Client: The target is a flavin reductase family protein: MTANVDERPIASSLRRTARRFATGVTVVAVRRGAETYGLTANSFLTLSLEPPLIGVSVTARGRMRRLTEPGGHFGVSILCGHQHEYAQHFAAHARAGLPPHLPPLITDGTPAPLVPGCAAYFVCRIEHIYPVGDHDLIVGEVIECDAPNLEEPPLIFLDGGYRTAGDEVSDD

My starting antibody Fv, numbered sequentially along each chain, is: VH: EVQLQESGPSLVKPSQTLSLTCSVTGDIAYYSGLSWIRKFPGNKLEYMGYINVFGTTYYHPSLKSRISITRDTSKNQHYLQLSSVTTEDTATYYCANYNLKYWGEGTLVTVSA VL: DIVLTQSPATLSVTPGDSVSLSCRASQSVSKSLHWYQQKSHESPRLLIKYASRLESGIPSRFSGSGSGTDFTLSINSVETEDFGMYFCQQSKTKPKTFGGGTKLEIK

Predicted starting complex, target first:
């Protein structure tokens, strides 16, 4: 046993503890030439209403970060419960294409790729990127957003697993 | 960086359907959903509606019974149709991107017998 | 619909003058108020977004202020290329609406 192993428990504990905070699940996607790249993220947050700003935290040395720069574009697709396979695919860091039964990302008519049939989406232009430890916070101004599929329950991430939203909490 | 251009007939008779095309060219990386706006004689601007990147539309309530906004993403074109026009629909028609930063040049449509 | 009332309807000035244009909303639009310039036979050009944020490429002589229902566009030392129409536009509540405009003309 080494001191380095003992010093790492806080980072692992942070990750485990944070999983108790239920979140939605997004696919963050960018376009570079003819290629698209997507990354599953639950670090989405709204930052400002006026101007409309959102943020996503990505690893500072990851491929998503290397494909982003101020003035560029990215898309955020909030996934529906039935879209967990998109989340699994883009979480795997694989470069393989989507399984044949999943519709491909929408790239026509948008500056950034989007998941078809998602619960809600944001199309953003990158305003700023802030270093935050081993991650960078990408701040985007929202060019367009909508939630056309409000009837679909969203995909939930909780305790390291994918779930769907349960019934609304109510009194008897 | 992105260029928008309206096209269509400049003269339309009352009761007919006004049909316009917006063509998107240039740096399509800045292309998103699209809005239609018109400017009446006397400089009154009216927001008519939009179509988003998924093809979902919003229409101004006063136009909802007569307006259709559609698109063909394979051609980078958007379409406005306004049915049952009257002389009060005489205006310069613009397309613009979703957040109204990039505008087309506008096209004057006169509704006259 | 939110009505935006611009005043004055026409403002006659000499190049070098400083001016202020008013936009009043019929109900609060918070800071979701934007300013456009439109010269004859041109499309609208965005100047100021979200009440006070200068759009990239717009000269610093333009500035905006206000929140809620009362907004002002200011032009310090008007230049000859500044003459034309100015419109405010709100994006707080659908439908988006425009003001009736202020014409800035040479005295």
């Amino acid at each position: 046993m080494t001191a380095n192993v003992d010093e790492r428990p806080i980072a692992s504990s942070l990750r485990r503890t944070a999983r108790r905070f239920a979140t939605g699940v997004t696919v963050v996607a960018v376009r570079r030439g003819a290629e698209t790249y997507g990354l599953t993220a639950n670090s989405f947050l709204t930052l400002s209403l006026e101007p409309p700003l959102i943020g996503v935290s990505v690893t500072a040395r990851g491929r998503m970060r290397r494909l982003t720069e101020p003035g560029g574009h990215f898309g955020v697709s909030i996934l529906c419960g039935h879209q967990h396979e998109y989340a699994q695919h883009f979480a795997a860091h694989a470069r393989a294409g989507l399984p044949p039964h999943l519709p491909p990302l929408i790239t026509d008519g948008t500056p950034a790729p989007l998941v078809p049939g998602c619960a809600a989406y944001f199309v953003c232009r990158i305003e700023h990127i802030y270093p935050v430890g081993d991650h960078d916070l990408i701040v985007g101004e929202v060019i367009e957003c909508d939630a056309p599929n409000l009837e679909e329950p969203p995909l939930i991430f909780l305790d390291g697993g994918y779930r769907t939203a349960g019934d609304e909490v109510s009194d008897d | 960086e992105v260029q928008l251009q309206e096209s269509g007939p400049s003269l339309v008779k009352p009761s007919q359907t006004l049909s316009l095309t917006c063509s998107v060219t240039g740096d399509i990386a800045y292309y998103s959903g699209l809005s239609w706006i018109r400017k009446f004689p006397g400089n009154k601007l009216e927001y008519m509606g939009y179509i988003n990147v998924f093809g979902t539309t919003y229409y101004h309530p006063s136009l909802k019974s007569r307006i259709s906004i559609t698109r063909d993403t394979s051609k980078n074109q958007h379409y406005l149709q306004l049915s049952s026009v009257t002389t009060e629909d005489t205006a310069t028609y613009y397309c613009a991107n979703y957040n109204l930063k990039y505008w087309g040049e506008g096209t004057l449509v006169t509704v006259s017998a | 619909d939110i009505v935006l009332t611009q005043s004055p309807a026409t403002l006659s000035v000499t190049p070098g003058d400083s001016v202020s244009l008013s936009c009043r909303a019929s109900q609060s639009v918070s800071k979701s108020l934007h300013w456009y310039q439109q010269k004859s036979h041109e499309s609208p050009r965005l100047l100021i977004k979200y009440a006070s944020r200068l759009e990239s490429g717009i000269p610093s002589r333009f500035s905006g202020s206000g929140s809620g229902t009362d907004f002002t566009l200011s032009i310090n030392s008007v230049e000859t290329e500044d003459f034309g129409m100015y419109f405010c536009q709100q994006s707080k509540t659908k439908p988006k609406t425009f003001g009736g405009g202020t014409k800035l003309e040479i005295k």

Consultant: All structures and outcomes here are computed, not measured.

Client: Heavy-chain F54M+Y98F changes residues resting on target Ile106, Leu114, Cys118 and Tyr121, and on Glu144, respectively. Does this candidate at least match the start?

Consultant: Yes, it is predicted to surpass it, becoming the reference. The methionine loses only Cys118, the phenylalanine keeps Glu144, and light-chain Arg53 gains a salt bridge to target Glu127. Neither mutation can be credited alone.

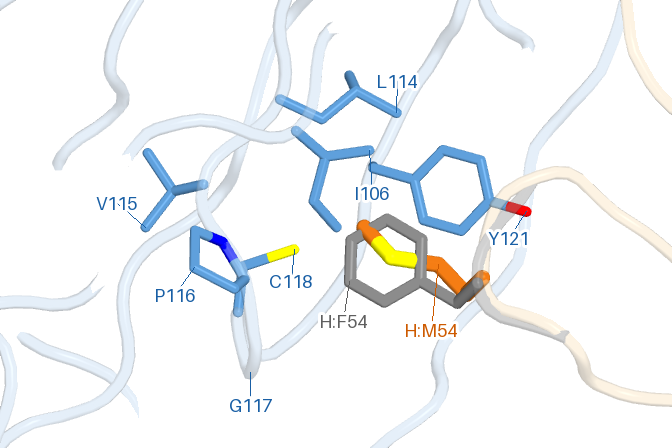
Heavy-chain F54M (old side chain gray, new orange) beside target Ile106, Leu114 and Tyr121 (blue). Each close-up shows one of several predicted models, with close polar atoms joined by dashes; only those that persist from model to model count as bonds in the text.

Client: Heavy-chain Ser32 hydrogen-bonds to target Glu144, and heavy-chain Asn52 to target Tyr121 and Asp146. Will S32W+N52G bind worse?

Consultant: Yes, predicted binding is worse. Those bonds vanish, probably because tryptophan is too bulky and glycine has no side chain.

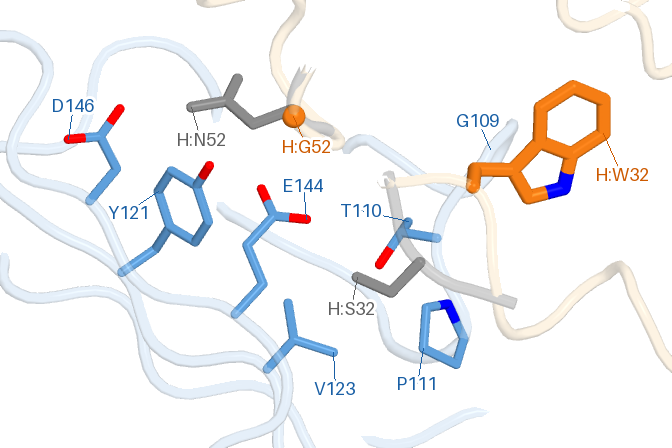
Heavy-chain S32W+N52G near target Tyr121, Glu144 and Asp146.

Client: Gain, loss or no change from heavy-chain I28L+Y31Q+T56S+F98N? The aromatics contact target Gly109 and Glu144; the others graze Pro111 and Asp146.

Consultant: A predicted loss. Glutamine keeps Gly109, but asparagine hardly reaches Glu144, so losing that ring may matter.

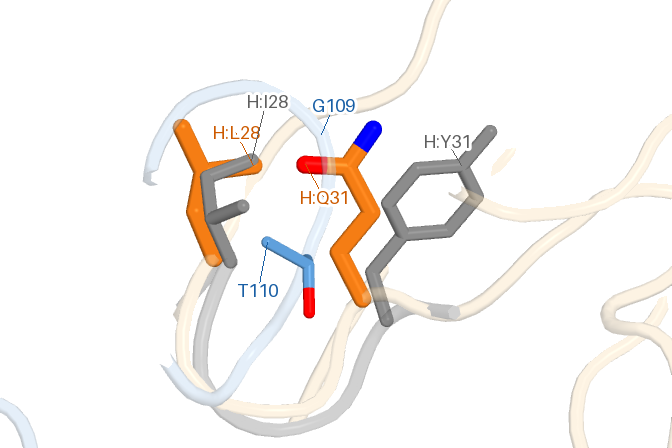
Heavy-chain I28L+Y31Q near target Gly109 and Thr110.

Client: Would heavy-chain Y30F+V53A with light-chain Y50S strengthen the grip? The valine contacts target Thr110, Tyr121 and Glu144; the tyrosines cover target His73 and Glu50 through Pro52.

Consultant: No, the modelled grip weakens and the binder shifts. Phenylalanine moves to target Arg125, alanine loses Thr110, and serine loses both prolines. The smaller side chains probably leave gaps.

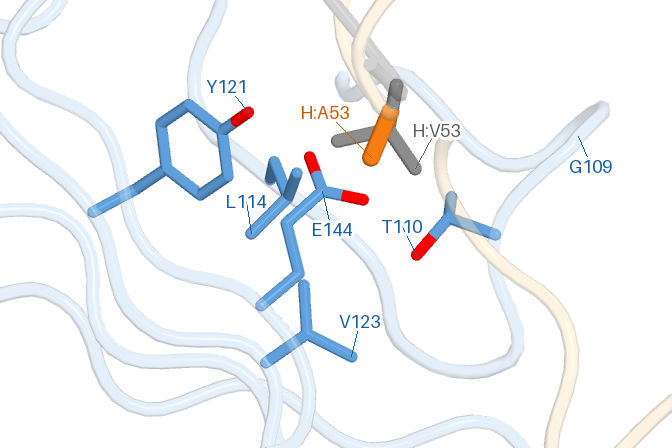
Heavy-chain V53A near target Thr110, Tyr121 and Glu144.

Client: Heavy-chain S32H+N52Y+F98R+N99M replaces partners of target Pro111, Tyr121, Glu144, Asp146 and, marginally, Ile143. Does it equal the reference?

Consultant: No, it falls far short, with no reliable binding arrangement predicted. Crowding is plausible, but there are no contacts to judge from.

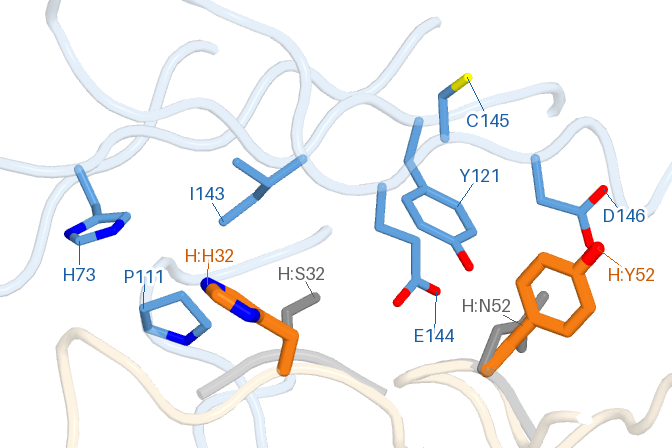
Heavy-chain S32H+N52Y with target Pro111, Glu144 and Asp146.

Client: Will heavy-chain F98Y with light-chain S30I+K31G+K49Q bind worse? In order, the old residues contact target Glu144, graze Glu50, lie against Glu50 and pair with Glu141.

Consultant: Yes, worse in the model. Tyrosine keeps Glu144 and isoleucine meets Glu50, but light-chain salt bridges to target Glu50, Glu127 and Glu141 disappear, a likely cost.

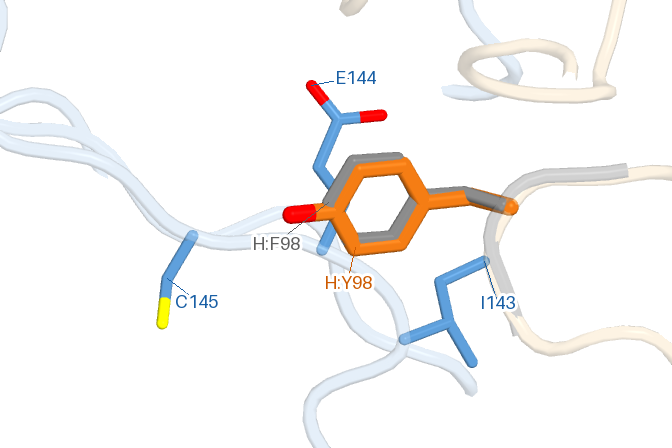
Heavy-chain F98Y near target Ile143 and Glu144.

Client: Gain, loss or no change from heavy-chain A29H+Y31L+T56R with light-chain K31L? The originals meet target His73, Gly109, Asp146 (faintly) and Glu50, respectively.

Consultant: A predicted gain, making this the reference. Histidine contacts target Arg31, the heavy-chain leucine sits loosely, and the light-chain leucine retains Glu50. Arginine reaches target Pro148 and pairs with Asp146; that charge match may help, though it isn't isolated.

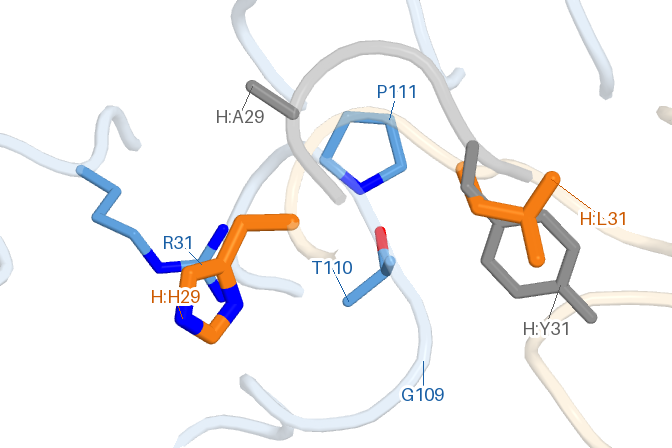
Heavy-chain A29H+Y31L near target Arg31 and Gly109.

Client: Would heavy-chain Y30Q+L31I with light-chain V29H+Y50F tighten binding? The tyrosines cover target His73 and Glu50 through Pro52; the others only skim target loops.

Consultant: No, predicted binding stays roughly level, so the reference stands. Phenylalanine preserves the ring's contacts, suggesting the hydroxyl is dispensable. The other replacements touch little or nothing.

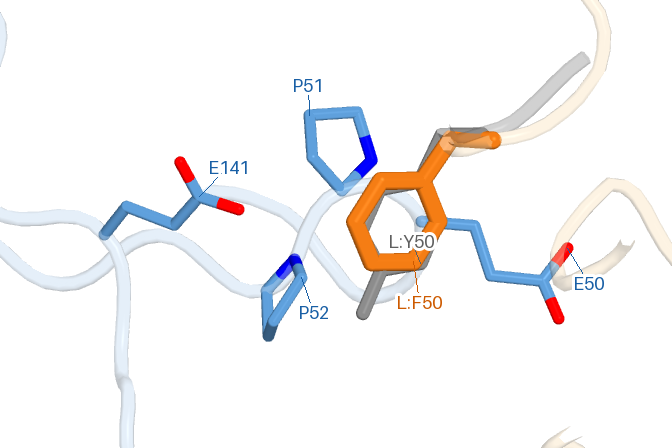
Light-chain Y50F near target Glu50, Pro51 and Pro52.

Client: Heavy-chain N52H with light-chain L31H changes the residue bonded to target Tyr121 and Asp146, and one holding Glu50. Does it clear the bar?

Consultant: No, it is predicted to fall far short. The Glu50 contacts survive, but heavy-chain His52 lies against target Glu144 and Asp146 without either hydrogen bond. Asparagine's compact amide probably fits much better.

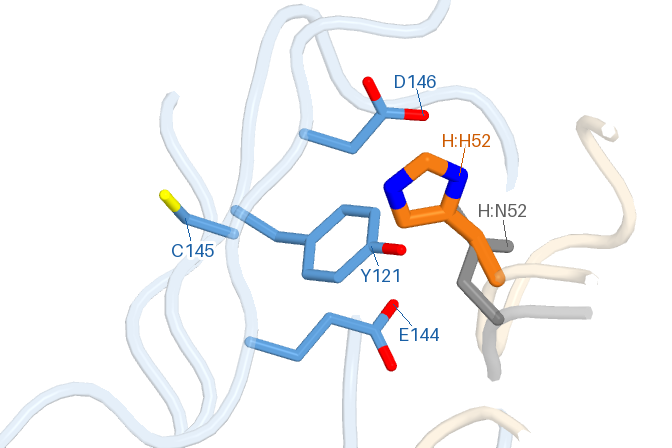
Heavy-chain N52H near target Tyr121 and Asp146.

Client: Will heavy-chain L31R+S32N with light-chain L31R+R53K bind worse? The first pair sits loosely around target Gly109 and Pro111; the second contacts Glu50 and Pro51.

Consultant: Yes, far worse by prediction, despite new salt bridges to target Asp108, Glu127 and Glu141. Asparagine bonds to the target's Asp108–Gly109 backbone while heavy-chain Gly33 releases target Glu144, suggesting the binder's loop is pulled out of place.

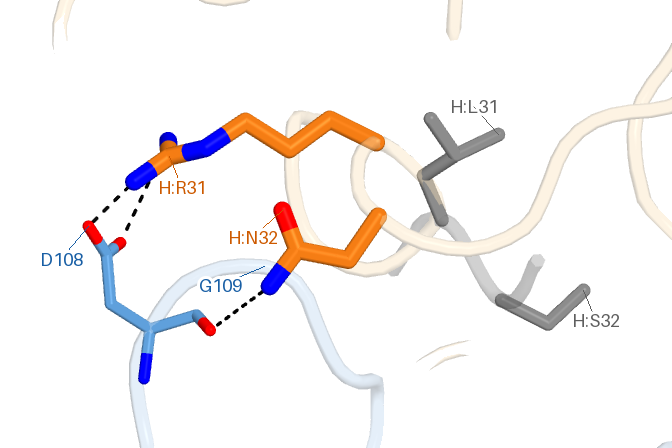
Heavy-chain L31R+S32N near target Asp108 and Gly109, with the old binder overlaid on the new pose.

Client: Gain, loss or no change from heavy-chain Y30K+L31I+K101E? The tyrosine contacts target His73, the leucine skims Gly109 through Pro111, and the outgoing lysine faces Arg125.

Consultant: A computed gain, and the new reference. Glutamate turns repulsion from target Arg125 into a salt bridge, a plausible benefit despite nearby Glu141. The other replacements touch lightly, while heavy-chain Ser32 regains its bond to target Glu144.

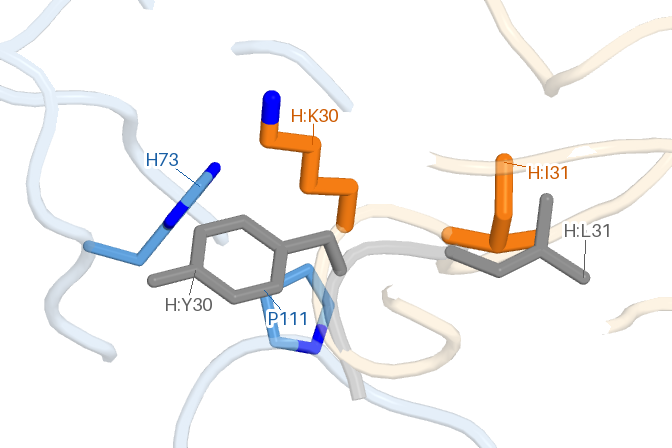
Heavy-chain Y30K+L31I near target His73 and Pro111.

Client: Would heavy-chain G33N with light-chain Y50F strengthen the grip? The glycine's backbone bonds to target Glu144; the tyrosine covers Glu50 through Pro52.

Consultant: No, the predicted grip weakens. Asparagine touches Glu144 without that bond, and other heavy-chain contacts loosen. Y50F keeps its contacts and appears in an earlier neutral candidate, so G33N is the likelier cause.

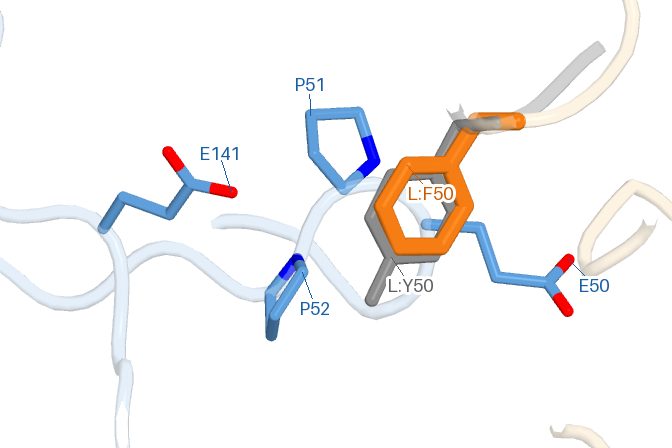
Light-chain Y50F beside target Glu50, Pro51 and Pro52.

Client: Does heavy-chain K30Q+S32Y with light-chain S32D at least match the reference? The lysine grazes target His73; the serines bond to Glu144 and Glu50, respectively.

Consultant: No, the prediction is far worse. Glutamine stays peripheral, tyrosine contacts target Pro111 and Ile143 without bonding to Glu144, and aspartate faces negative Glu50. Lost bonds and repulsion probably combine.

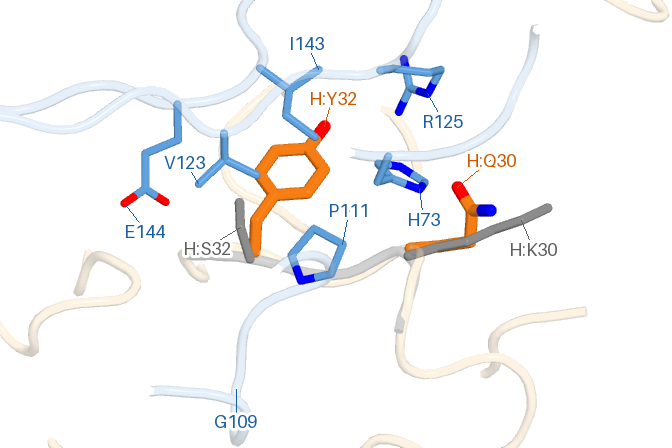
Heavy-chain K30Q+S32Y near target His73, Pro111 and Glu144.

Client: Will heavy-chain H29E+V53I+F98A bind worse? Histidine bonds to target Arg31, valine nestles against Leu114 and Tyr121, and phenylalanine covers Glu144.

Consultant: Yes, it is expected to. Glutamate pairs with target Arg31 and isoleucine adds Val123, but target Glu144 loses both the ring and its bond to heavy-chain Ser32, which may outweigh those additions.

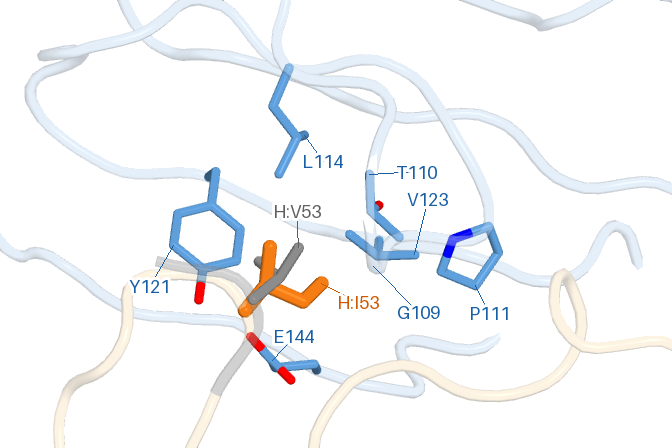
Heavy-chain V53I near target Leu114, Tyr121 and Val123.

Client: Gain, loss or no change from heavy-chain R56A with light-chain R53V+K92Y? The originals pair with target Asp146, Glu127 and Glu50, respectively.

Consultant: Essentially no predicted change, so the reference stays. All three salt bridges vanish, so contacts don't explain this well; exposed charge pairs may contribute little.

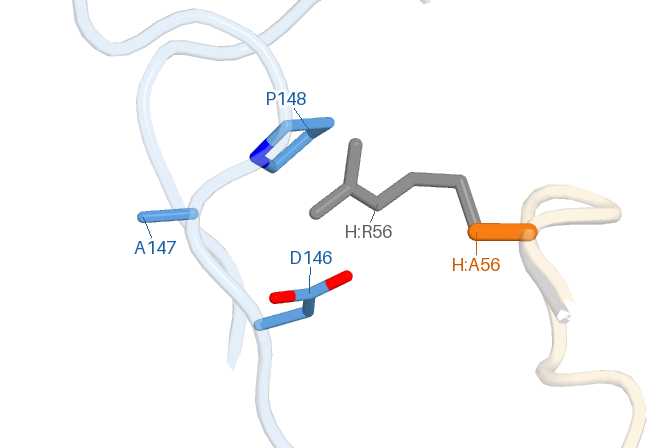
Heavy-chain R56A near target Asp146 and Pro148.

Client: Which design is best overall?

Consultant: Heavy-chain A29H+Y30K+Y31I+F54M+T56R+Y98F+K101E with light-chain K31L, which has a confidently modelled interface and is predicted to be far better than the start: VH: EVQLQESGPSLVKPSQTLSLTCSVTGDIHKISGLSWIRKFPGNKLEYMGYINVMGRTYYHPSLKSRISITRDTSKNQHYLQLSSVTTEDTATYYCANFNLEYWGEGTLVTVSA VL: DIVLTQSPATLSVTPGDSVSLSCRASQSVSLSLHWYQQKSHESPRLLIKYASRLESGIPSRFSGSGSGTDFTLSINSVETEDFGMYFCQQSKTKPKTFGGGTKLEIK

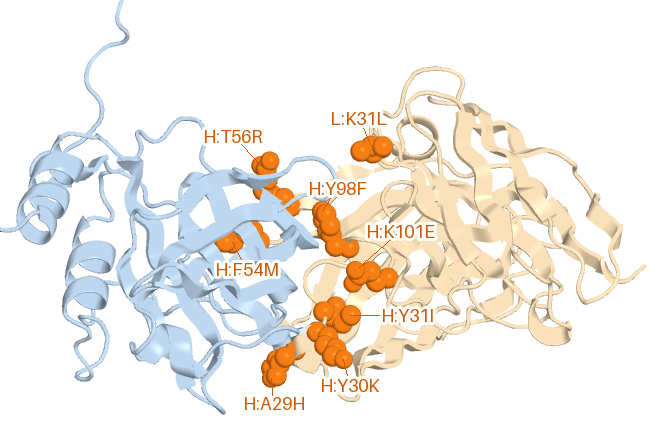
The final complex, target pale blue and binder pale orange, with mutated side chains as orange spheres.

Client: What does this target want from a binder?

Consultant: The predictions favor a close heavy-chain fit around target Tyr121, Glu144 and Asp146, although grouped mutations leave individual roles inferred. On the heavy chain, that means small hydrogen-bonding Ser32, Gly33 and Asn52, hydrophobic residues at 53 and 54, an aromatic at 98, and an acid at 101 facing target Arg125. On the light chain, they favor a ring at 50 over the target's prolines, Ser32 bonding to target Glu50, and perhaps Lys49 opposite target Glu141.

They disfavor enlarging heavy-chain 32, 33 or 52, shrinking heavy-chain 52, 53 or 98, and placing an acid beside target Glu50. Extra salt bridges do not appear to compensate for disturbing the contacts around target Glu144.